The target is bacterial large ribosomal subunit protein uL18: MISKANKNATRKKRHGRVRRTIIGTAARPRLNVFRSNKNIYVQVIDDATHATLASASSLDLEKGNTTDAASAVGKLAAERALEKGIETVVFDRGGYLYHGRIKAVAEAAREAGLKF

The starting design is a 90-residue minibinder: SDDVYDDIRDMIMRLFMKYGNPDDHVVIALFDAVDQVADGEPVVIPASLDKKEVTAFLNLVFKEQLKKAPQNAKRIKAIFAKLLEAVKNQ

Computed backbone of the complex, before any changes:
Amino acid sequence: MISKANKNATRKKRHGRVRRTIIGTAARPRLNVFRSNKNIYVQVIDDATHATLASASSLDLEKGNTTDAASAVGKLAAERALEKGIETVVFDRGGYLYHGRIKAVAEAAREAGLKF
Amino acid sequence: SDDVYDDIRDMIMRLFMKYGNPDDHVVIALFDAVDQVADGEPVVIPASLDKKEVTAFLNLVFKEQLKKAPQNAKRIKAIFAKLLEAVKNQ
Repeated sequence: MISKANKNATRKKRHGRVRRTIIGTAARPRLNVFRSNKNIYVQVIDDATHATLASASSLDLEKGNTTDAASAVGKLAAERALEKGIETVVFDRGGYLYHGRIKAVAEAAREAGLKF
Repeated sequence: SDDVYDDIRDMIMRLFMKYGNPDDHVVIALFDAVDQVADGEPVVIPASLDKKEVTAFLNLVFKEQLKKAPQNAKRIKAIFAKLLEAVKNQ
């Protein structure tokens, strides 16, 4: 019974995910987010050239699954993008709801200076 | 503490970020496929993906995950058998 309930909750989370339709370019790259139960990963992607222009992750952090870790990763990805002259992005929440860790990434990236 | 599926998702992302060509449609599809294995659902790899590319990446993830977590080898092998079969059958 408990196992069935957990599978249903997992399926519902997965059904909330949408296909990616957001396309990044060199002038306005895609700020992309993936997460796991343990970590968060942020990339700035030029979809026209299939190039990752900047990235950051929580892999080196002791606790990678917190909103604080998400803020740090979002800020670091944004700073790296800004160092390369990228000022404007299109945010791709990766099919996740805009709250918690996903919101933390986006807000930190905006505070660091990225426009979206 | 031993969430093999989550560990596999982390390895997929680690390798994607390290070697990644940024077409992340493969990563999205593999995350969905890992979830399907974990839930006991039919595993579907979209036919629009390059079968050779997906197979090569899955084998890389498999090799690296076995190296990282040999204590989970039986479970890792069983999961990757289902993933690779799904690619073969697309």

The site spans target strands carrying Phe34, Tyr41, Gln43 and Ile45, with a polar loop from Ser36 to Asn39 alongside. The binder faces it mainly with helices 1 and 2. All structures and binding outcomes here are computed, not measured. Each mutant is made from and compared with the reference, the best design so far, which is initially the starting design.

## Mutant 1

Q: What does Asp6→Lys + Asp7→Leu do to the binder's predicted affinity?

A: Lowers it. In the reference, Asp6 on helix 1 rests against target Ser36 and Asn37 and hydrogen-bonds to the latter's backbone, while Asp7 forms a salt bridge with target Lys38. The mutant cannot be placed reliably. Removing two acids and adding a positive charge near that lysine may be unfavorable.

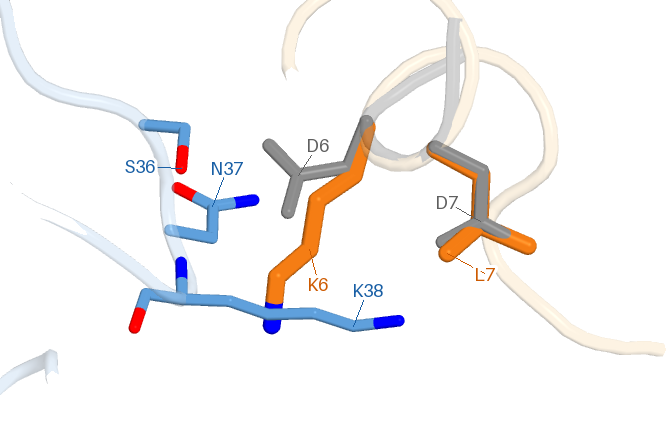
Asp6→Lys + Asp7→Leu overlaid on the earlier pose near target Ser36, Asn37 and Lys38, with old side chains gray, new ones orange and target residues blue. In every panel, a dashed line is a polar contact in that particular model; some don't hold up in repeat predictions, and the text doesn't count them.

## Mutant 2

Q: Would Asp32→Glu + Asp35→Gln be expected to outcompete the reference for the target?

A: No, plausibly it would lose. Neither helix 2 aspartate touches the target consistently, and the mutant's position is uncertain, so contacts do not explain the loss.

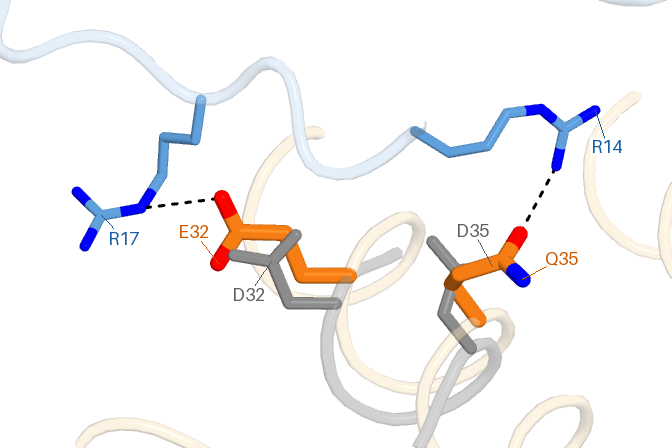
Asp32→Glu + Asp35→Gln, with target Arg14 and Arg17.

## Mutant 3

Q: Is Asp32→Trp a predicted gain-of-affinity mutation?

A: No, it reduces computed affinity. A bulky aromatic replaces an acid that has no lasting target contact, and no dependable binding arrangement emerges. The cause is unclear.

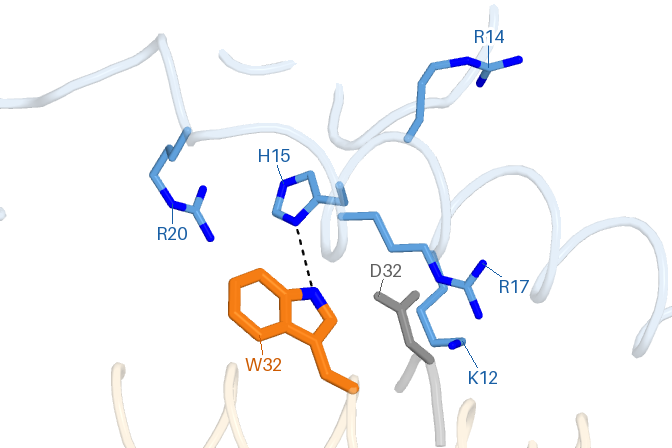
Asp32→Trp, with target Lys12, Arg14, His15, Arg17 and Arg20.

## Mutant 4

Q: What happens to modelled binding when the binder carries Asp7→Glu + Pro22→Tyr?

A: It probably deteriorates. Binder Asp7 pairs with target Lys38, and Pro22, in a binder loop, lies against target His50 and Ala51. The mutant's placement is unresolved. Glutamate keeps the charge but reaches farther, while tyrosine adds bulk and removes proline's backbone restraint; either could be responsible.

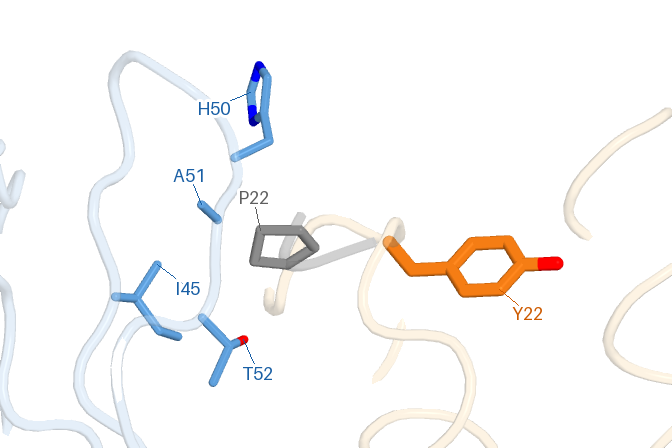
Pro22→Tyr overlaid on the earlier pose, with target Ile45, His50, Ala51 and Thr52.

## Mutant 5

Q: Would Met13→Gly + Arg14→Met be a stronger or a weaker binding candidate?

A: Weaker, the prediction suggests. On helix 1, Met13 nestles against target Phe34 and Tyr41, and Arg14 against target Leu59. The mutant has no trustworthy fit. Glycine removes a hydrophobic side chain and can loosen a helix, although its effect cannot be separated from its neighbor's.

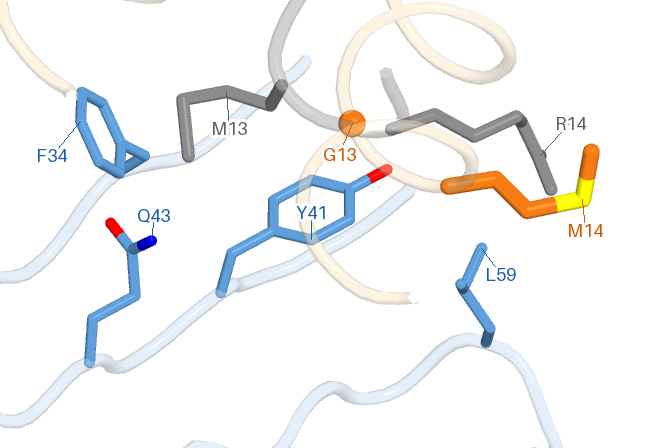
Met13→Gly + Arg14→Met, with target Phe34, Tyr41, Gln43 and Leu59.

## Mutant 6

Q: What does Asp10→Gln + Arg14→Trp do to computed affinity?

A: Lowers it. Asp10 on helix 1 hydrogen-bonds to target Ser36, Asn39 and Tyr41, while binder Arg14 leans on target Leu59. How the mutant sits is uncertain. Longer, neutral glutamine may suit the polar cluster poorly, or tryptophan may be too bulky beside it.

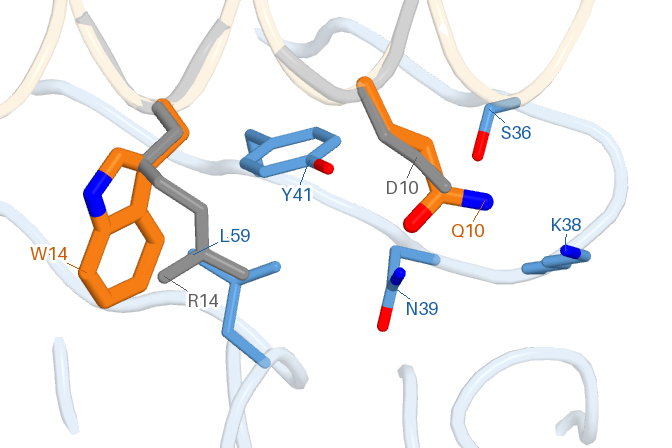
Asp10→Gln + Arg14→Trp overlaid on the earlier pose, with target Ser36, Asn39, Tyr41 and Leu59.

## Mutant 7

Q: Would Ile28→Glu be expected to outcompete the reference?

A: Yes, plausibly it would, and it becomes the reference. Ile28 on helix 2 touches target Phe34, whereas glutamate finds no consistent partner. An acid may suit the nearby target arginines, but direct contacts do not account for the gain.

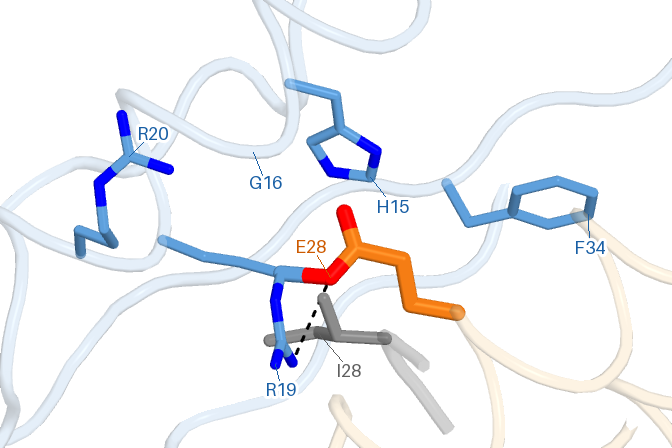
Ile28→Glu, with target His15, Arg19, Arg20 and Phe34.

## Mutant 8

Q: Is Glu28→Asp a predicted gain-of-affinity mutation?

A: No, computed affinity falls sharply. Binder Glu28 has no stable contact to lose, yet the mutant cannot be positioned with confidence. Since the charge is unchanged, aspartate's shorter reach or lower helix propensity may be responsible.

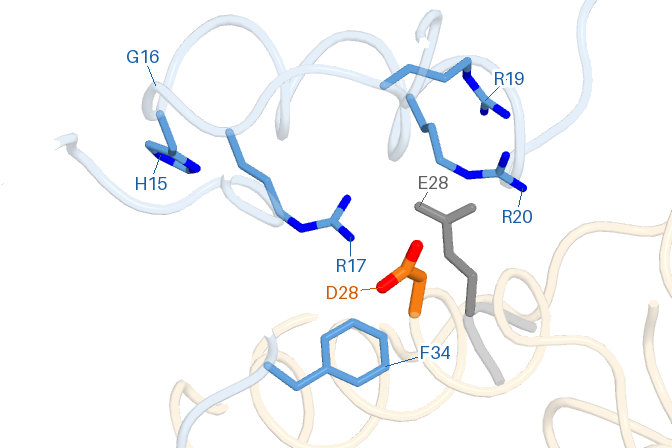
Glu28→Asp, with target Arg17, Arg19, Arg20 and Phe34.

## Mutant 9

Q: What happens to modelled binding with Arg9→Lys?

A: It probably weakens. Arg9 on helix 1 only grazes target Phe34, and the lysine mutant has no well-defined placement. Positive charge alone seems insufficient here, though so faint a contact explains little.

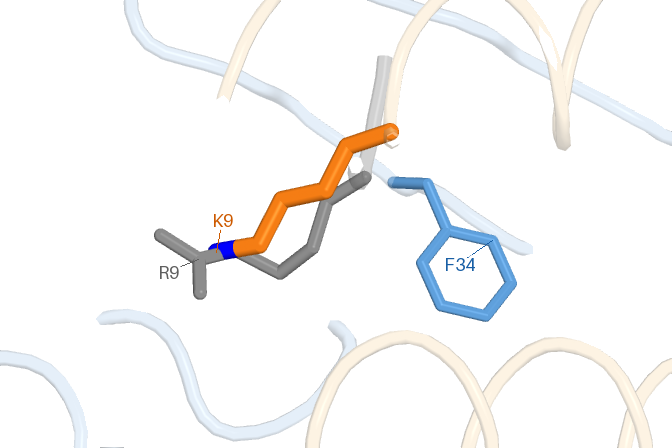
Arg9→Lys, with target Phe34.

## Mutant 10

Q: Would Asp6→Thr make a stronger or a weaker binding candidate?

A: Much weaker, by prediction. Binder Asp6 sits against target Ser36 and Asn37, hydrogen-bonding to both the backbone and side chain of Asn37. No reliable fit emerges with threonine, whose neutral, branched side chain probably cannot reproduce those bonds.

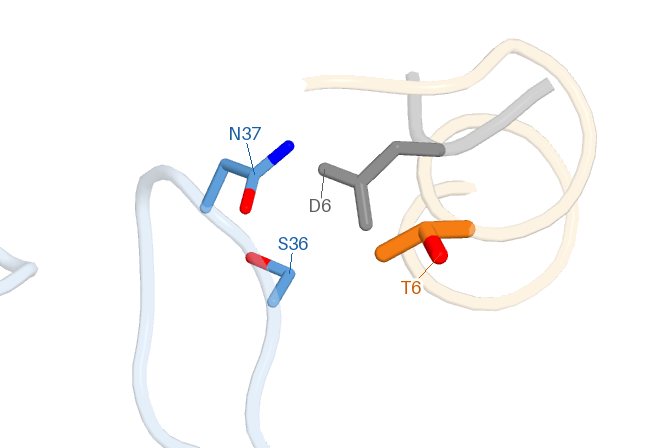
Asp6→Thr, with target Ser36 and Asn37.

## Mutant 11

Q: What does Arg14→Leu + Asp39→Asn do to predicted affinity?

A: Lowers it. Binder Arg14 lies against target Tyr41 and Leu59, while Asp39 on helix 2 has no regular partner. The mutant's contacts are uncertain. Leucine may lack arginine's reach, but neither mutation can be blamed alone.

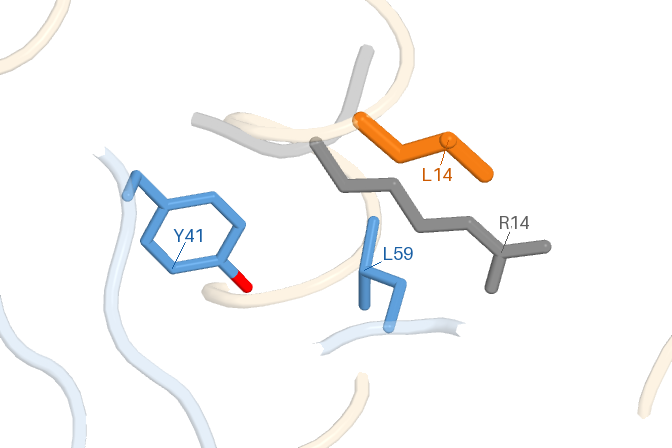
Arg14→Leu, with target Tyr41 and Leu59.

## Mutant 12

Q: Would Asp24→Pro be expected to outcompete the reference?

A: Yes, by a wide predicted margin, and it becomes the reference. Asp24, at the start of helix 2, forms a salt bridge with target Arg30 but also lies near the like-charged target Asp47. Proline instead rests on target Ile45 and His50, plausibly trading repulsion for nonpolar contact where a helix tolerates its ring.

The binder also shifts. Its Phe16 meets target Gln43, its His25 hydrogen-bonds to target Asp47, and its Met17 exchanges target Gln43 for Ser57.

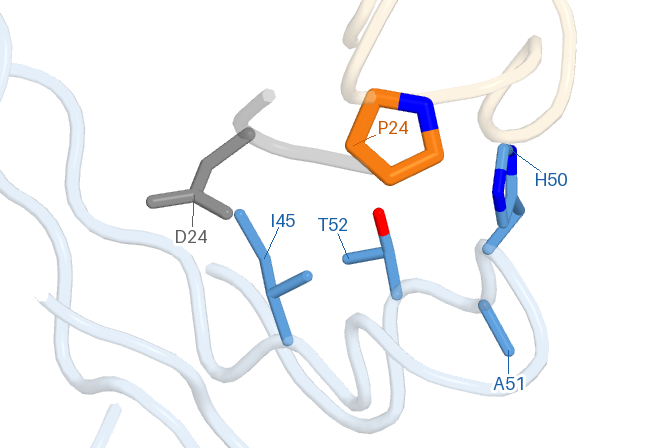
Asp24→Pro, with the old binder overlaid on the new pose beside target Ile45, His50, Ala51 and Thr52.

## Mutant 13

Q: Is Phe16→His a predicted gain-of-affinity mutation?

A: No, computed affinity is about the same, so the reference stays. Phe16 on helix 1 contacts target Gln43 and Thr52, whereas histidine hydrogen-bonds to that glutamine. The polar bond may roughly offset the lost packing.

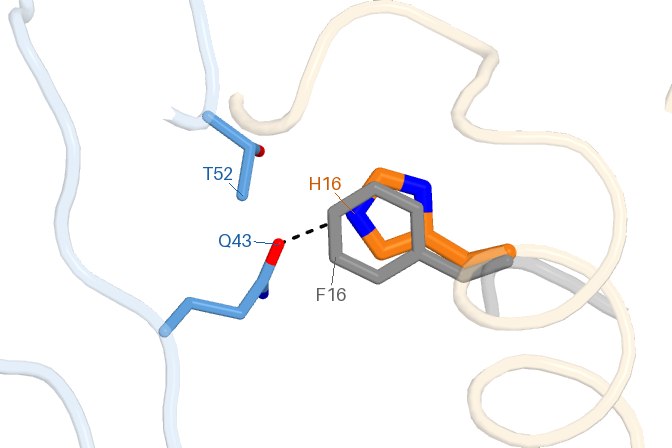
Phe16→His, with target Gln43 and Thr52.

## Mutant 14

Q: What happens to modelled binding when the binder carries Asp23→Gly?

A: It probably improves, and this mutant becomes the reference. Asp23, in the loop before helix 2, touches and hydrogen-bonds to target His50. Glycine gives that up, but the binder shifts so that its His25 bonds to target His50 instead of Asp47. Binder Arg9 now meets target Phe34, and binder Met17 leaves target Ala56 and Ser57 for Gln43. Glycine's backbone freedom may permit this resettling.

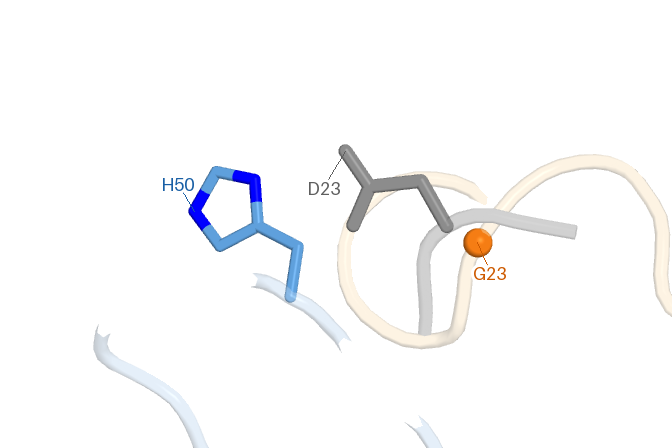
Asp23→Gly, with target His50.

## Mutant 15

Q: Would Arg14→Trp be a stronger or a weaker binding candidate?

A: Far weaker, it seems from the prediction. Both side chains touch target Leu59, but with tryptophan the binder moves. Its Asp10 loses packing against target Ser36 and a hydrogen bond to target Asn39, and its Glu28 replaces its Arg9 against target Phe34. The rigid ring may pry helix 1 away from the polar loop.

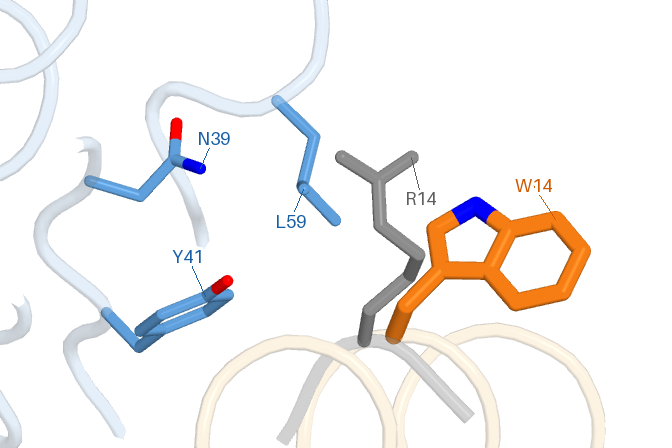
Arg14→Trp, with target Asn39, Tyr41 and Leu59.

## Mutant 16

Q: What does Arg9→Glu + Met17→Gln do to computed affinity?

A: Lowers it greatly. Binder Glu9 keeps the contact with target Phe34 and adds salt bridges to target Arg14 and Arg17. On helix 1, Met17 lies across target Tyr41, Gln43 and Ser55; glutamine retains only Tyr41 of these and hydrogen-bonds to the backbone of target Val42 and Ala56. Binder Met13 also reaches target Gln43.

The new polar bonds may not repay the cost of shedding water and losing methionine's packing, though either mutation could dominate.

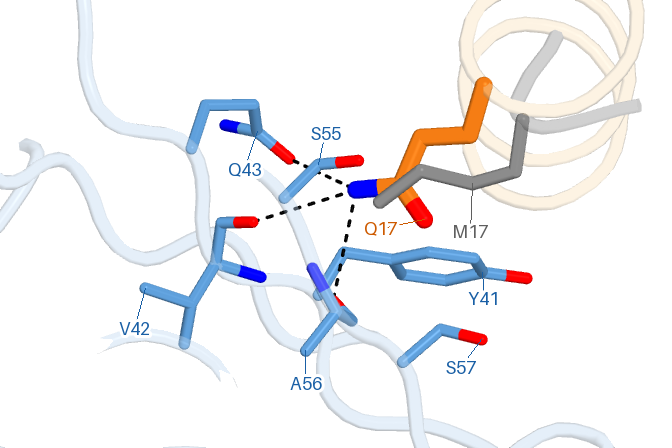
Met17→Gln, with target Tyr41, Val42, Gln43, Ser55 and Ala56.

## Mutant 17

Q: Would Asp10→Leu be expected to outcompete the reference?

A: No, it is predicted to lose heavily. Binder Asp10 hydrogen-bonds to target Ser36, Asn39 and Tyr41, which leucine's side chain cannot do. The mutant has no convincing placement, consistent with this cluster needing a polar partner.

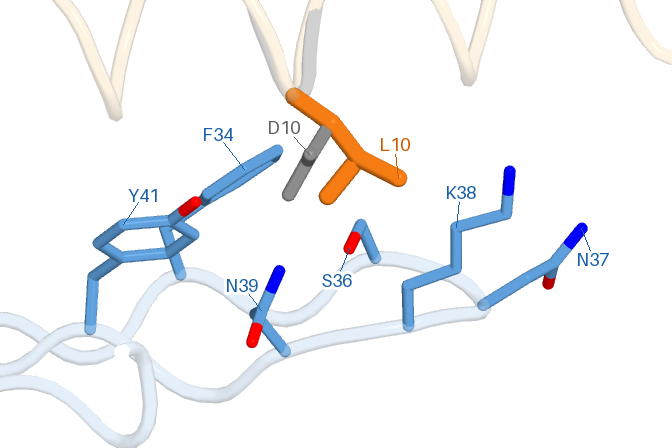
Asp10→Leu overlaid on the earlier pose, with target Ser36, Asn39 and Tyr41.

## Mutant 18

Q: Is Asp10→Ser a predicted gain-of-affinity mutation?

A: No, it cuts computed affinity steeply. Serine keeps the hydrogen bond to target Tyr41 but loses those to Ser36 and Asn39. The binder shifts, its Met17 trading target Gln43 for Ser57 and its Pro24 reaching target Ala51. Polarity alone appears insufficient; aspartate's shape and charge probably matter.

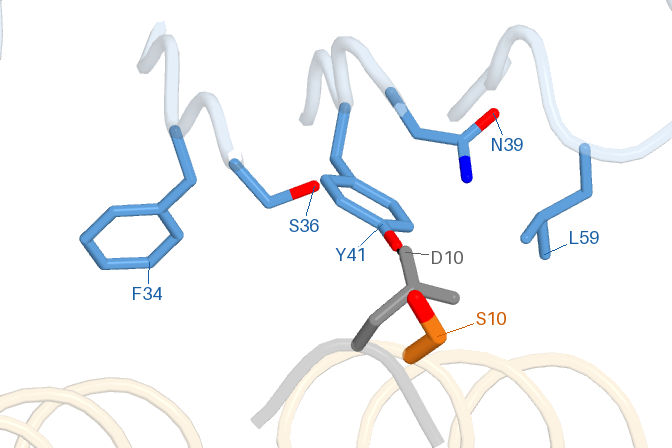
Asp10→Ser, with target Phe34, Ser36, Asn39 and Tyr41.

## Mutant 19

Q: What happens to modelled binding with Asp3→Glu + Phe16→His?

A: It probably improves, and both mutations enter the reference. On helix 1, Asp3 brushes target Asn37, while Glu3 brushes target Lys38. Binder His16 again replaces packing against target Gln43 with a hydrogen bond. That mutation alone made little difference in an earlier reference, so the gain could reflect Glu3, the combination or the changed background.

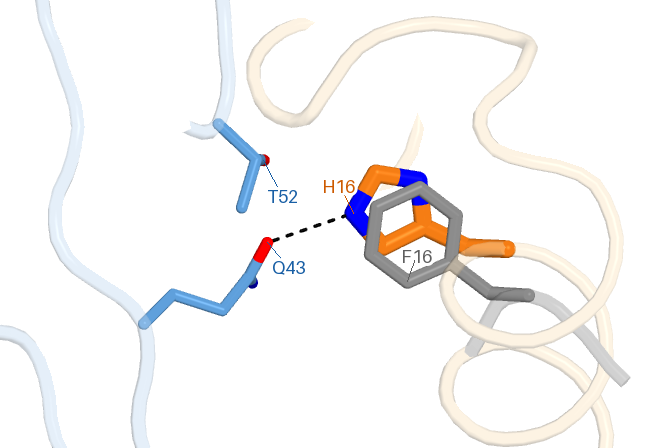
Phe16→His, with target Gln43 and Thr52.

## The best design

Mutant 19 is best overall and is predicted to bind far better than the start. It carries Asp3→Glu + Phe16→His + Asp23→Gly + Asp24→Pro + Ile28→Glu.

Its sequence is: SDEVYDDIRDMIMRLHMKYGNPGPHVVEALFDAVDQVADGEPVVIPASLDKKEVTAFLNLVFKEQLKKAPQNAKRIKAIFAKLLEAVKNQ

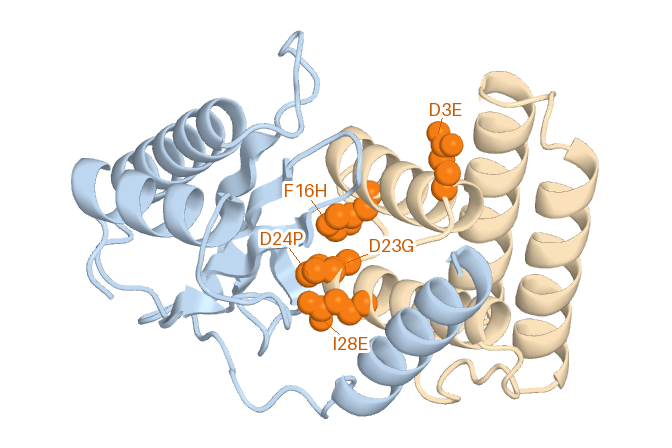
The final complex, with the target pale blue, the binder pale orange and side chains that differ from the start as orange spheres.

## What this target wants

On binder helix 1, the predictions favor acids facing the target's polar loop: Asp6 at Asn37, Asp10 at Ser36, Asn39 and neighboring Tyr41, and, less certainly, Asp7 at Lys38. Binder Met13 and Met17 supply flexible nonpolar packing around target Phe34 and Tyr41, flanked by binder Arg9 and Arg14. Either phenylalanine or histidine suits position 16, opposite target Gln43.

Around the start of helix 2, they favor glycine at 23 and proline at 24, with the proline against target Ile45, His50 and Ala51 and binder His25 bonded to target His50. Position 28 prefers glutamate to isoleucine or aspartate. In the final model it forms salt bridges with target Arg20 and Arg30, despite lying near target Asp92.

The predictions disfavor threonine at binder position 6, lysine at 9, leucine or serine at 10, and tryptophan at 14 or 32. Replacing either interface methionine also looks risky, although both were changed only alongside another residue.